# Reading the interface between a minibinder and SsgB

We start with a 92-residue minibinder that lays a helix and several strands against SsgB, a sporulation-specific cell division protein from Streptomycetaceae.

Here is the target: MLDMELLLPSGEPVTLPTLLSYRSHDPLAVRIVFHTDGDGQVLWAFARDLLAQGLRRPSGQGDVQVWPGAVGAVGHEEVLNLALSSREGTAWLRAPLHGVAEWLERTYRLVPAGRETDGHDLDAELSRLLPGTA

And here is the starting binder: HVKIKLLEIRFTPYILVKVRVAQFSDRELIVTVNVISPLEYADVAREVVQMLKRKLVRKLRDEYNLEFREYERIDKDGNAHVVLIIRAIKKN

Structure prediction before any mutation:
């Protein structure tokens, strides 16, 4: 459980209790669950590796962008920024960078990088679809 | 005559992969990759499509010239479809 800040259009932050979750049977994805003003909870899923890259440098190409925040400010904890975009607008969230990093490291201990697809022989399956000499 | 081969894999509980290979002749085939997910998983679906693209290119590029088209849509049930189409034409 981490508290995140949602930045309103006015620039005012609102604290949201947020659940980060990872499941070893869904190894490519991380999930964020939070409540917004209005009608309930929001679930976002995005690539685990995108989150890992975003801890070090601005990353993302679609609806999810992740980048590290200010470093070394007196009285400030380092933050991780997330921009989540939909047809209804963009939400800007800030999270404790070290908390996210530690959580993410635990996910890589469960399923290491490069081992996410061990349950499927995709190369064999794709080769069977293509014309060719066996 | 067109020869069609299909693959469907439930990659995770939230990611469904469909691959269709249509061979129109000895020299031309079209591969369609459709990765389907709930909308909130669309970023993961994009990563899966790119992984599949890399694997397919590796298998095809020595023999075929490849043209790519990629797009996304939302179906009537609210699921995201991330689509890759590869047109492969033999080099010689």
């Amino acid at each position: 459980m981490l508290d995140m800040e949602l930045l309103l259009p006015s620039g005012e932050p609102v604290t949201l209790p947020t659940l980060l979750s990872y499941r070893s049977h869904d190894p490519l994805a991380v999930r964020i669950v939070f409540h917004t003003d209005g009608d309930g909870q929001v679930l976002w899923a995005f690539a685990r590796d995108l989150l890992a890259q975003g801890l070090r440098r601005p990353s993302g190409q679609g609806d999810v962008q992740v980048w590290p925040g200010a470093v070394g400010a007196v009285g400030h904890e380092e933050v991780l920024n997330l921009a989540l975009s939909s047809r209804e607008g963009t939400a800007w969230l800030r999270a404790p960078l070290h908390g996210v990093a530690e959580w993410l490291e635990r996910t890589y201990r469960l399923v290491p990088a490069g081992r996410e697809t061990d349950g499927h022989d995709l190369d064999a399956e794709l080769s069977r679809l293509l014309p060719g000499t066996a | 005559h067109v020869k069609i081969k299909l693959l469907e894999i439930r990659f995770t509980p939230y990611i469904l992969v469909k691959v269709r290979v249509a061979q129109f002749s000895d020299r031309e085939l079209i591969v369609t990759v459709n990765v389907i997910s709930p909308l909130e998983y669309a970023d993961v679906a994009r990563e899966v499509v790119q992984m599949l693209k890399r694997k397919l290119v590796r298998k095809l590029r020595d023999e075929y010239n490849l043209e790519f088209r990629e797009y996304e849509r939302i179906d009537k049930d609210g699921n995201a479809h991330v689509v890759l189409i590869i047109r492969a034409i033999k080099k010689n």

The binder's strands and the later turns of its first helix gather around a leucine-rich stretch of the target: L122, L126, L129 and L130. The beginning of that binder helix and the loop before it meet a target strand carrying A45, F46 and A47.

Every structure and outcome we discuss comes from computation, with no affinity measured. Each round makes one mutation in the template, our name for the best binder so far.

## The helix and the facing strands

Round 1 is D43M, and predicted binding stays about the same. Early in the binder's helix, the aspartate touches target F46 and hydrogen-bonds to the backbone of target A47. Methionine trades these for contact with target V64, while binder Y14 reaches target D26. The gains may offset the losses, and we keep D43.

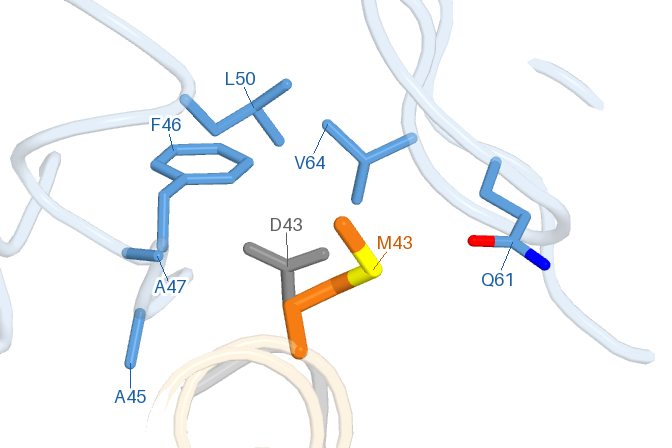
D43M is shown near target A45, F46, A47 and V64, with the old side chain gray, the new one orange and the target's residues blue. Here and below, any dashes link polar atoms that lie close in one sampled model; the description keeps to bonds found in a majority of the models.

In round 2, K55R leaves the modelled interface much as it was. Both of these long, positive side chains reach from the helix to lie against target L122 and L126 and form a salt bridge with target D123. The lysine stays.

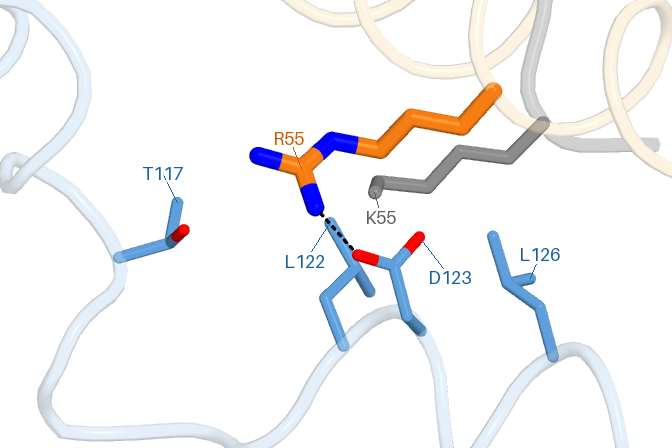
K55R is shown with target T117, L122, D123 and L126.

Round 3 brings L7W, with no real change in predicted binding. On the binder's first strand, tryptophan keeps leucine's contacts with target E125 and L129, reaches target L122 and adds a hydrogen bond to E125. More contacts need not make a better design, and we retain leucine.

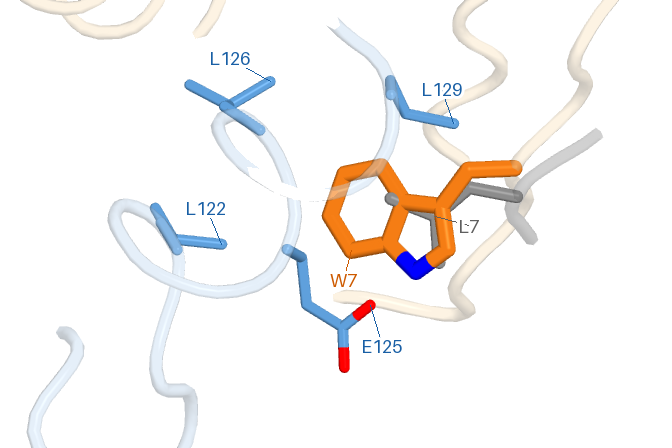
L7W appears beside target L122, E125, L126 and L129.

With V21A in round 4, the modelled interface holds steady. Alanine on the second strand still touches target L129, as valine does, and binder L56 picks up target L130. The smaller side chain seems tolerated, but is not carried forward.

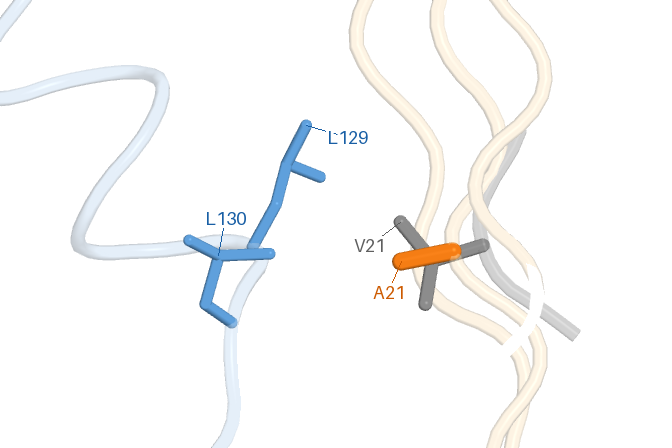
V21A is shown with target L129 and L130.

Round 5, R58N, is predicted to make little difference to binding. Neither side chain at this helix position holds a lasting contact with the target, which probably explains why the charge is dispensable. The template is unchanged.

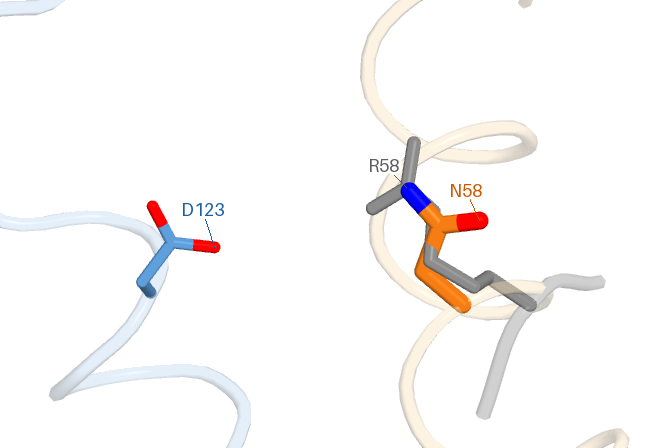
R58N is shown with target D123.

Round 6 tries R10Q, and predicted binding hardly moves. Arginine and glutamine on the first strand both merely graze target H120, so there seems little to gain or lose. We keep arginine.

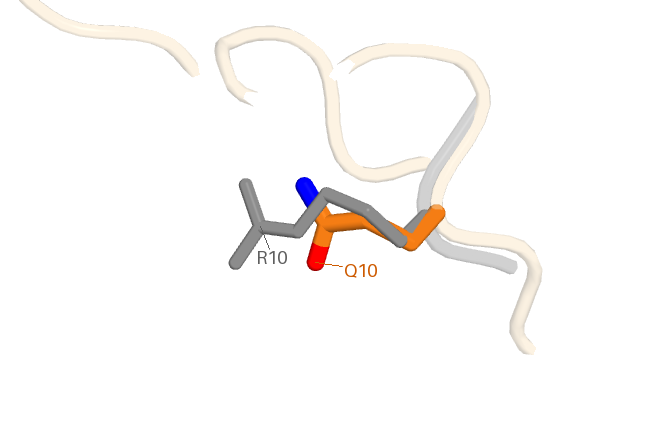
R10Q is shown with no target residue near enough to draw.

For T12L, round 7, the modelled interface comes out level with the template. Either residue, at the end of the first strand, rests against target D26. With leucine, binder Y14 also touches and hydrogen-bonds to that aspartate, and binder V19 reaches target L126. These additions bring no evident benefit, so threonine remains.

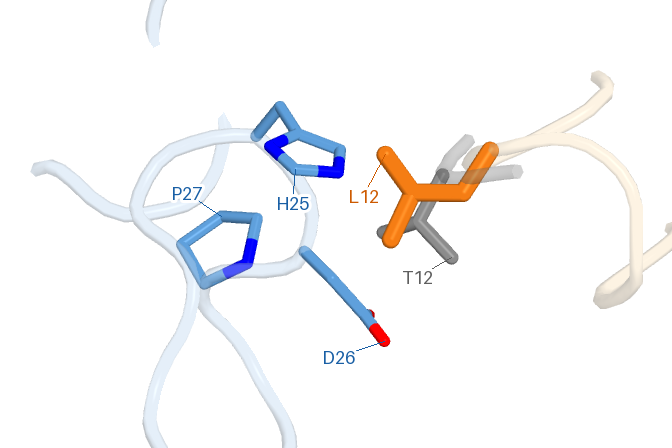
T12L appears beside target H25, D26 and P27.

Round 8 is K59M, predicted to leave binding about where it is. This helix lysine forms a salt bridge with target D123 and hydrogen-bonds to its backbone and to target S127. Methionine loses those bonds but still lies along target D123, L126 and L130, suggesting that the side chain's nonpolar length does much of the work. We stay with lysine.

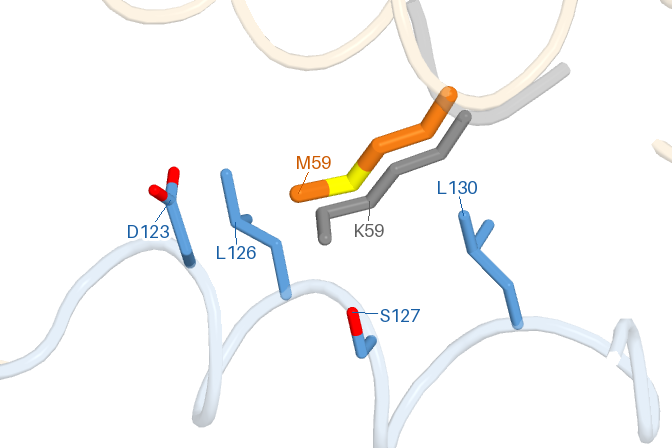
K59M is shown with target D123, L126, S127 and L130.

In round 9, K5R has no appreciable effect on the modelled interface. Arginine on the first strand keeps the contact with target L129 but drops lysine's hydrogen bond to the backbone of target R128. Our template is still the starting design.

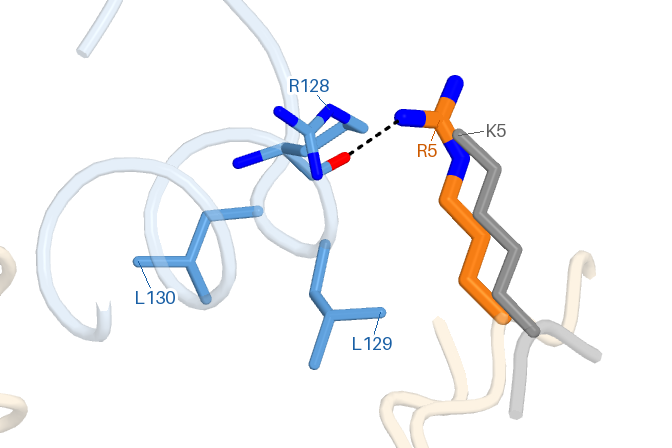
K5R appears beside target R128, L129 and L130.

## Where the helix meets the target's strand

Round 10 is D43N, and the modelled interface improves. Asparagine preserves the contact with target F46 and the hydrogen bond to the backbone of target A47, while adding a bond to the backbone of target A45 and a contact with target V64. Nearby, binder Y14 touches target D26 and binder Y41 hydrogen-bonds to it.

An amide can both donate and accept hydrogen bonds, so it plausibly suits exposed strand backbone better than aspartate, which normally only accepts, or the nonpolar methionine. N43 joins the template.

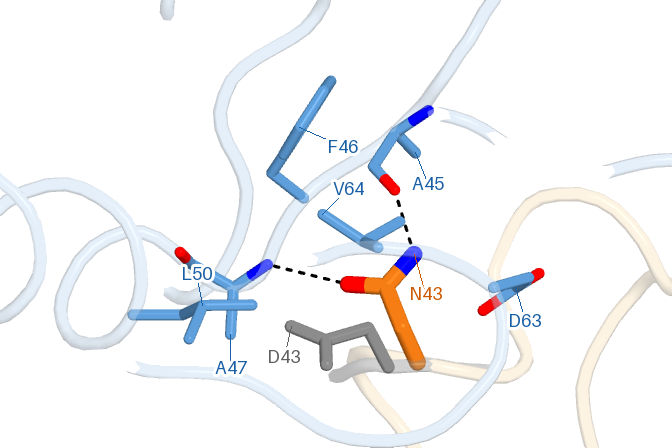
D43N is shown with target A45, F46, A47 and V64.

Round 11, E47Y, is predicted to boost binding greatly. One helical turn further on, the binder's glutamate touches only target A47. Tyrosine keeps that contact, extends to target L28 and D49, and hydrogen-bonds to D49. The likely advantage is that an acid near another acid gives way to a hydrogen-bond donor, with a ring to cover nonpolar surface.

The neighbors adjust too. Binder E40 makes a backbone hydrogen bond with target A45, and binder M51 meets target T117. Binder Y41 loses its contact with target A29 and its bond to target R31, while binder N43 loses its bond to target A45. We carry Y47 forward with N43.

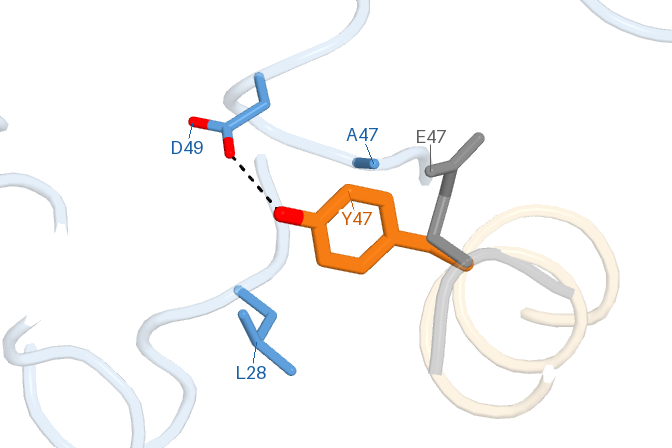
E47Y appears beside target L28, A47 and D49.

With A42K in round 12, predicted binding is essentially unchanged. Alanine at the start of the helix has no steady partner, and lysine only brushes target D63. Binder N43 shifts its hydrogen bond from the backbone of target A47 to that of D63, and binder R46 meets target G62, but binder E40 and Y41 lose their bonds to target A45 and D26. It looks like an even trade, and alanine stays.

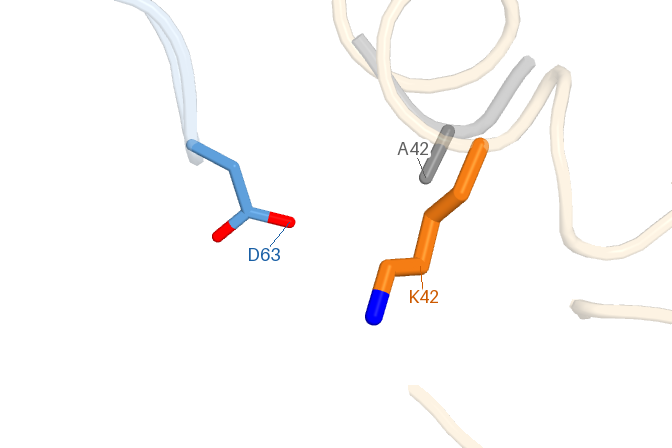
A42K is shown with target D63.

Round 13 is Y47F, and the modelled interface deteriorates sharply. Phenylalanine still touches target A47 and D49, but loses the hydrogen bond to D49 and the contact with target L28. Binder Y41 and N43 lose their bonds to target D26 and A47, and binder M51 leaves target T117. Since only a hydroxyl is removed, we can infer that it helps anchor this region. We keep tyrosine.

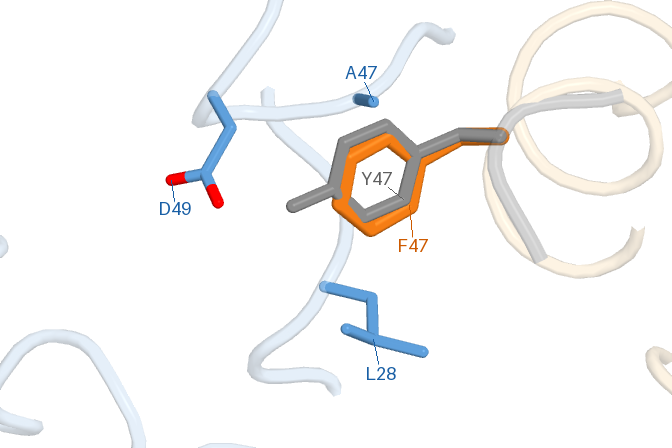
Y47F is shown with target L28, A47 and D49.

## Across the sheet and the neighboring helix

Round 14, R73E, leaves predicted binding about the same. Neither residue on the fourth strand makes steady contact with the target, so the charge reversal probably goes unfelt at the interface. It is not retained.

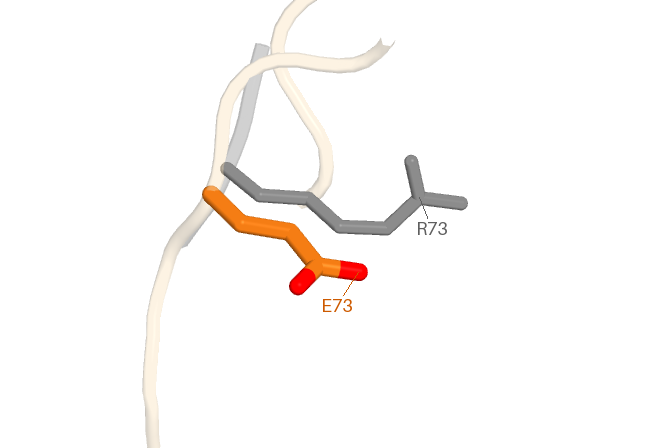
R73E is shown with no target residue close enough to draw.

Round 15 repeats K5R on the current template, and the modelled interface neither improves nor deteriorates. This time arginine reproduces both of lysine's interactions, touching target L129 and bonding to the backbone of target R128. The swap is neutral with or without that bond, and lysine remains.

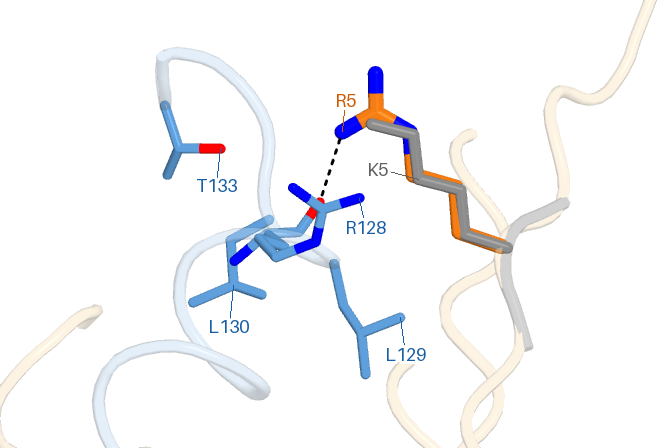
K5R appears beside target R128, L129, L130 and T133.

In round 16, F11L is predicted to boost binding. Phenylalanine on the first strand touches target L28, T117, H120 and L122, and its backbone hydrogen-bonds to H120. Leucine keeps the contacts with target T117, H120 and L122 and gives up the rest. The contacts alone do not explain the gain, though a smaller, branched side chain may fit more comfortably. L11 enters the template.

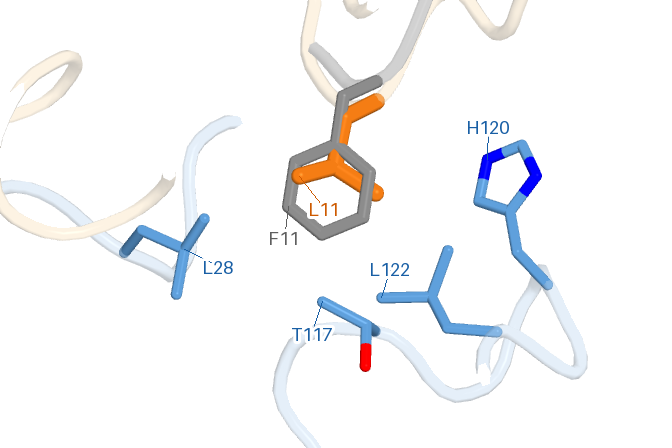
F11L is shown with target L28, T117, H120 and L122.

Round 17 brings Y47K, predicted to diminish binding severely. From the helix, lysine touches target A47, D49 and L50, but lacks tyrosine's hydrogen bond to D49 and its contact with target L28. Binder N43 also loses target V64. No salt bridge forms, so simply placing a positive charge near the acid appears insufficient. Tyrosine stays.

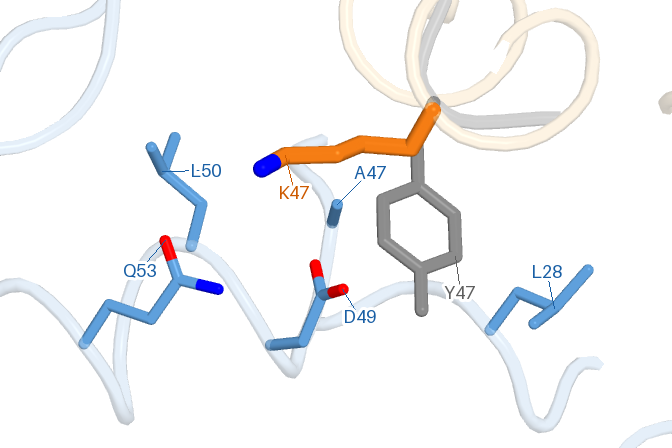
Y47K appears beside target L28, A47, D49 and L50.

With L11H in round 18, the modelled interface deteriorates greatly. Histidine keeps target T117 and reaches target L28, but lets go of target H120 and L122. Binder V19 gains contact with target L126 and binder Y41 bonds to target R31, without making up the loss. A polar ring probably suits this partly nonpolar site poorly, and we retain leucine.

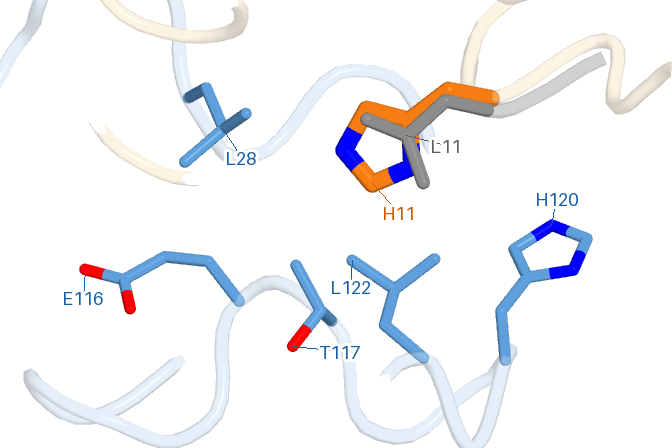
L11H is shown with target L28, T117, H120 and L122.

Round 19 is Y47R, which is predicted to diminish binding. Arginine touches target A47 and L50, forms a salt bridge with target D49 and hydrogen-bonds to target Q53, but misses target L28. Binder V44 shifts from target A29 and F46 to A47, while binder N43 bonds to the backbone of target A45 and binder M51 meets target L122. The salt bridge may explain why the loss is milder than with lysine or phenylalanine. We keep Y47.

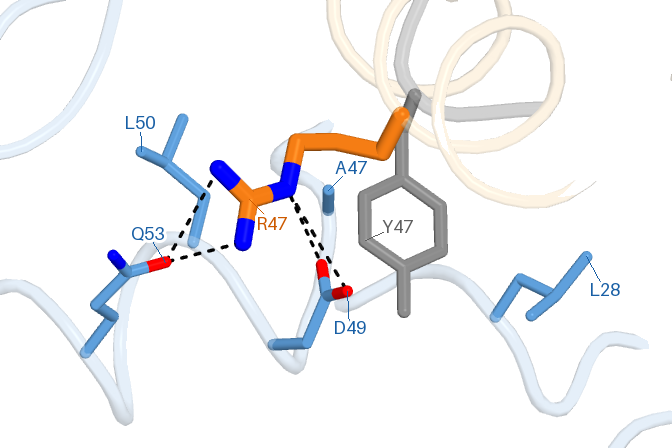
Y47R appears beside target L28, A47, D49, L50 and Q53.

## The whole interface

The best design overall carries D43N, E47Y and F11L. Its interface is confidently predicted, and in the model it improves greatly on the start.

Here is its sequence: HVKIKLLEIRLTPYILVKVRVAQFSDRELIVTVNVISPLEYANVARYVVQMLKRKLVRKLRDEYNLEFREYERIDKDGNAHVVLIIRAIKKN

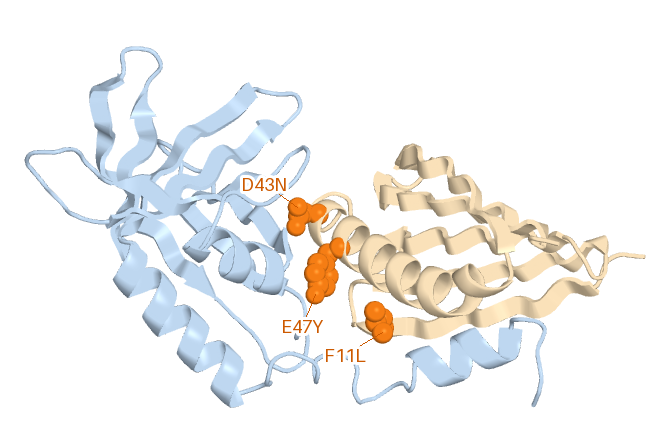
The final complex shows the target in pale blue and the binder in pale orange, with side chains that differ from the start as orange spheres.

So what does SsgB want from a binder? At binder position 47, the predictions favor tyrosine, whose ring reaches target L28 and A47 while its hydroxyl bonds to target D49. At binder position 43, they favor a neutral amide that can bond to the target's strand backbone. At binder position 11, they favor a medium-sized aliphatic side chain against target T117, H120 and L122.

Around these, binder L7, V19, V21, L56 and L60 cover the target's leucine-rich stretch, helped by the long side chains of binder K55 and K59. The substitutions tried there preserve nonpolar contact and are tolerated without predicted gain, and changing charges at positions with little target contact is likewise neutral. The predictions argue against histidine at binder position 11, and against replacing the tyrosine at 47 with a bare ring or a flexible charged side chain.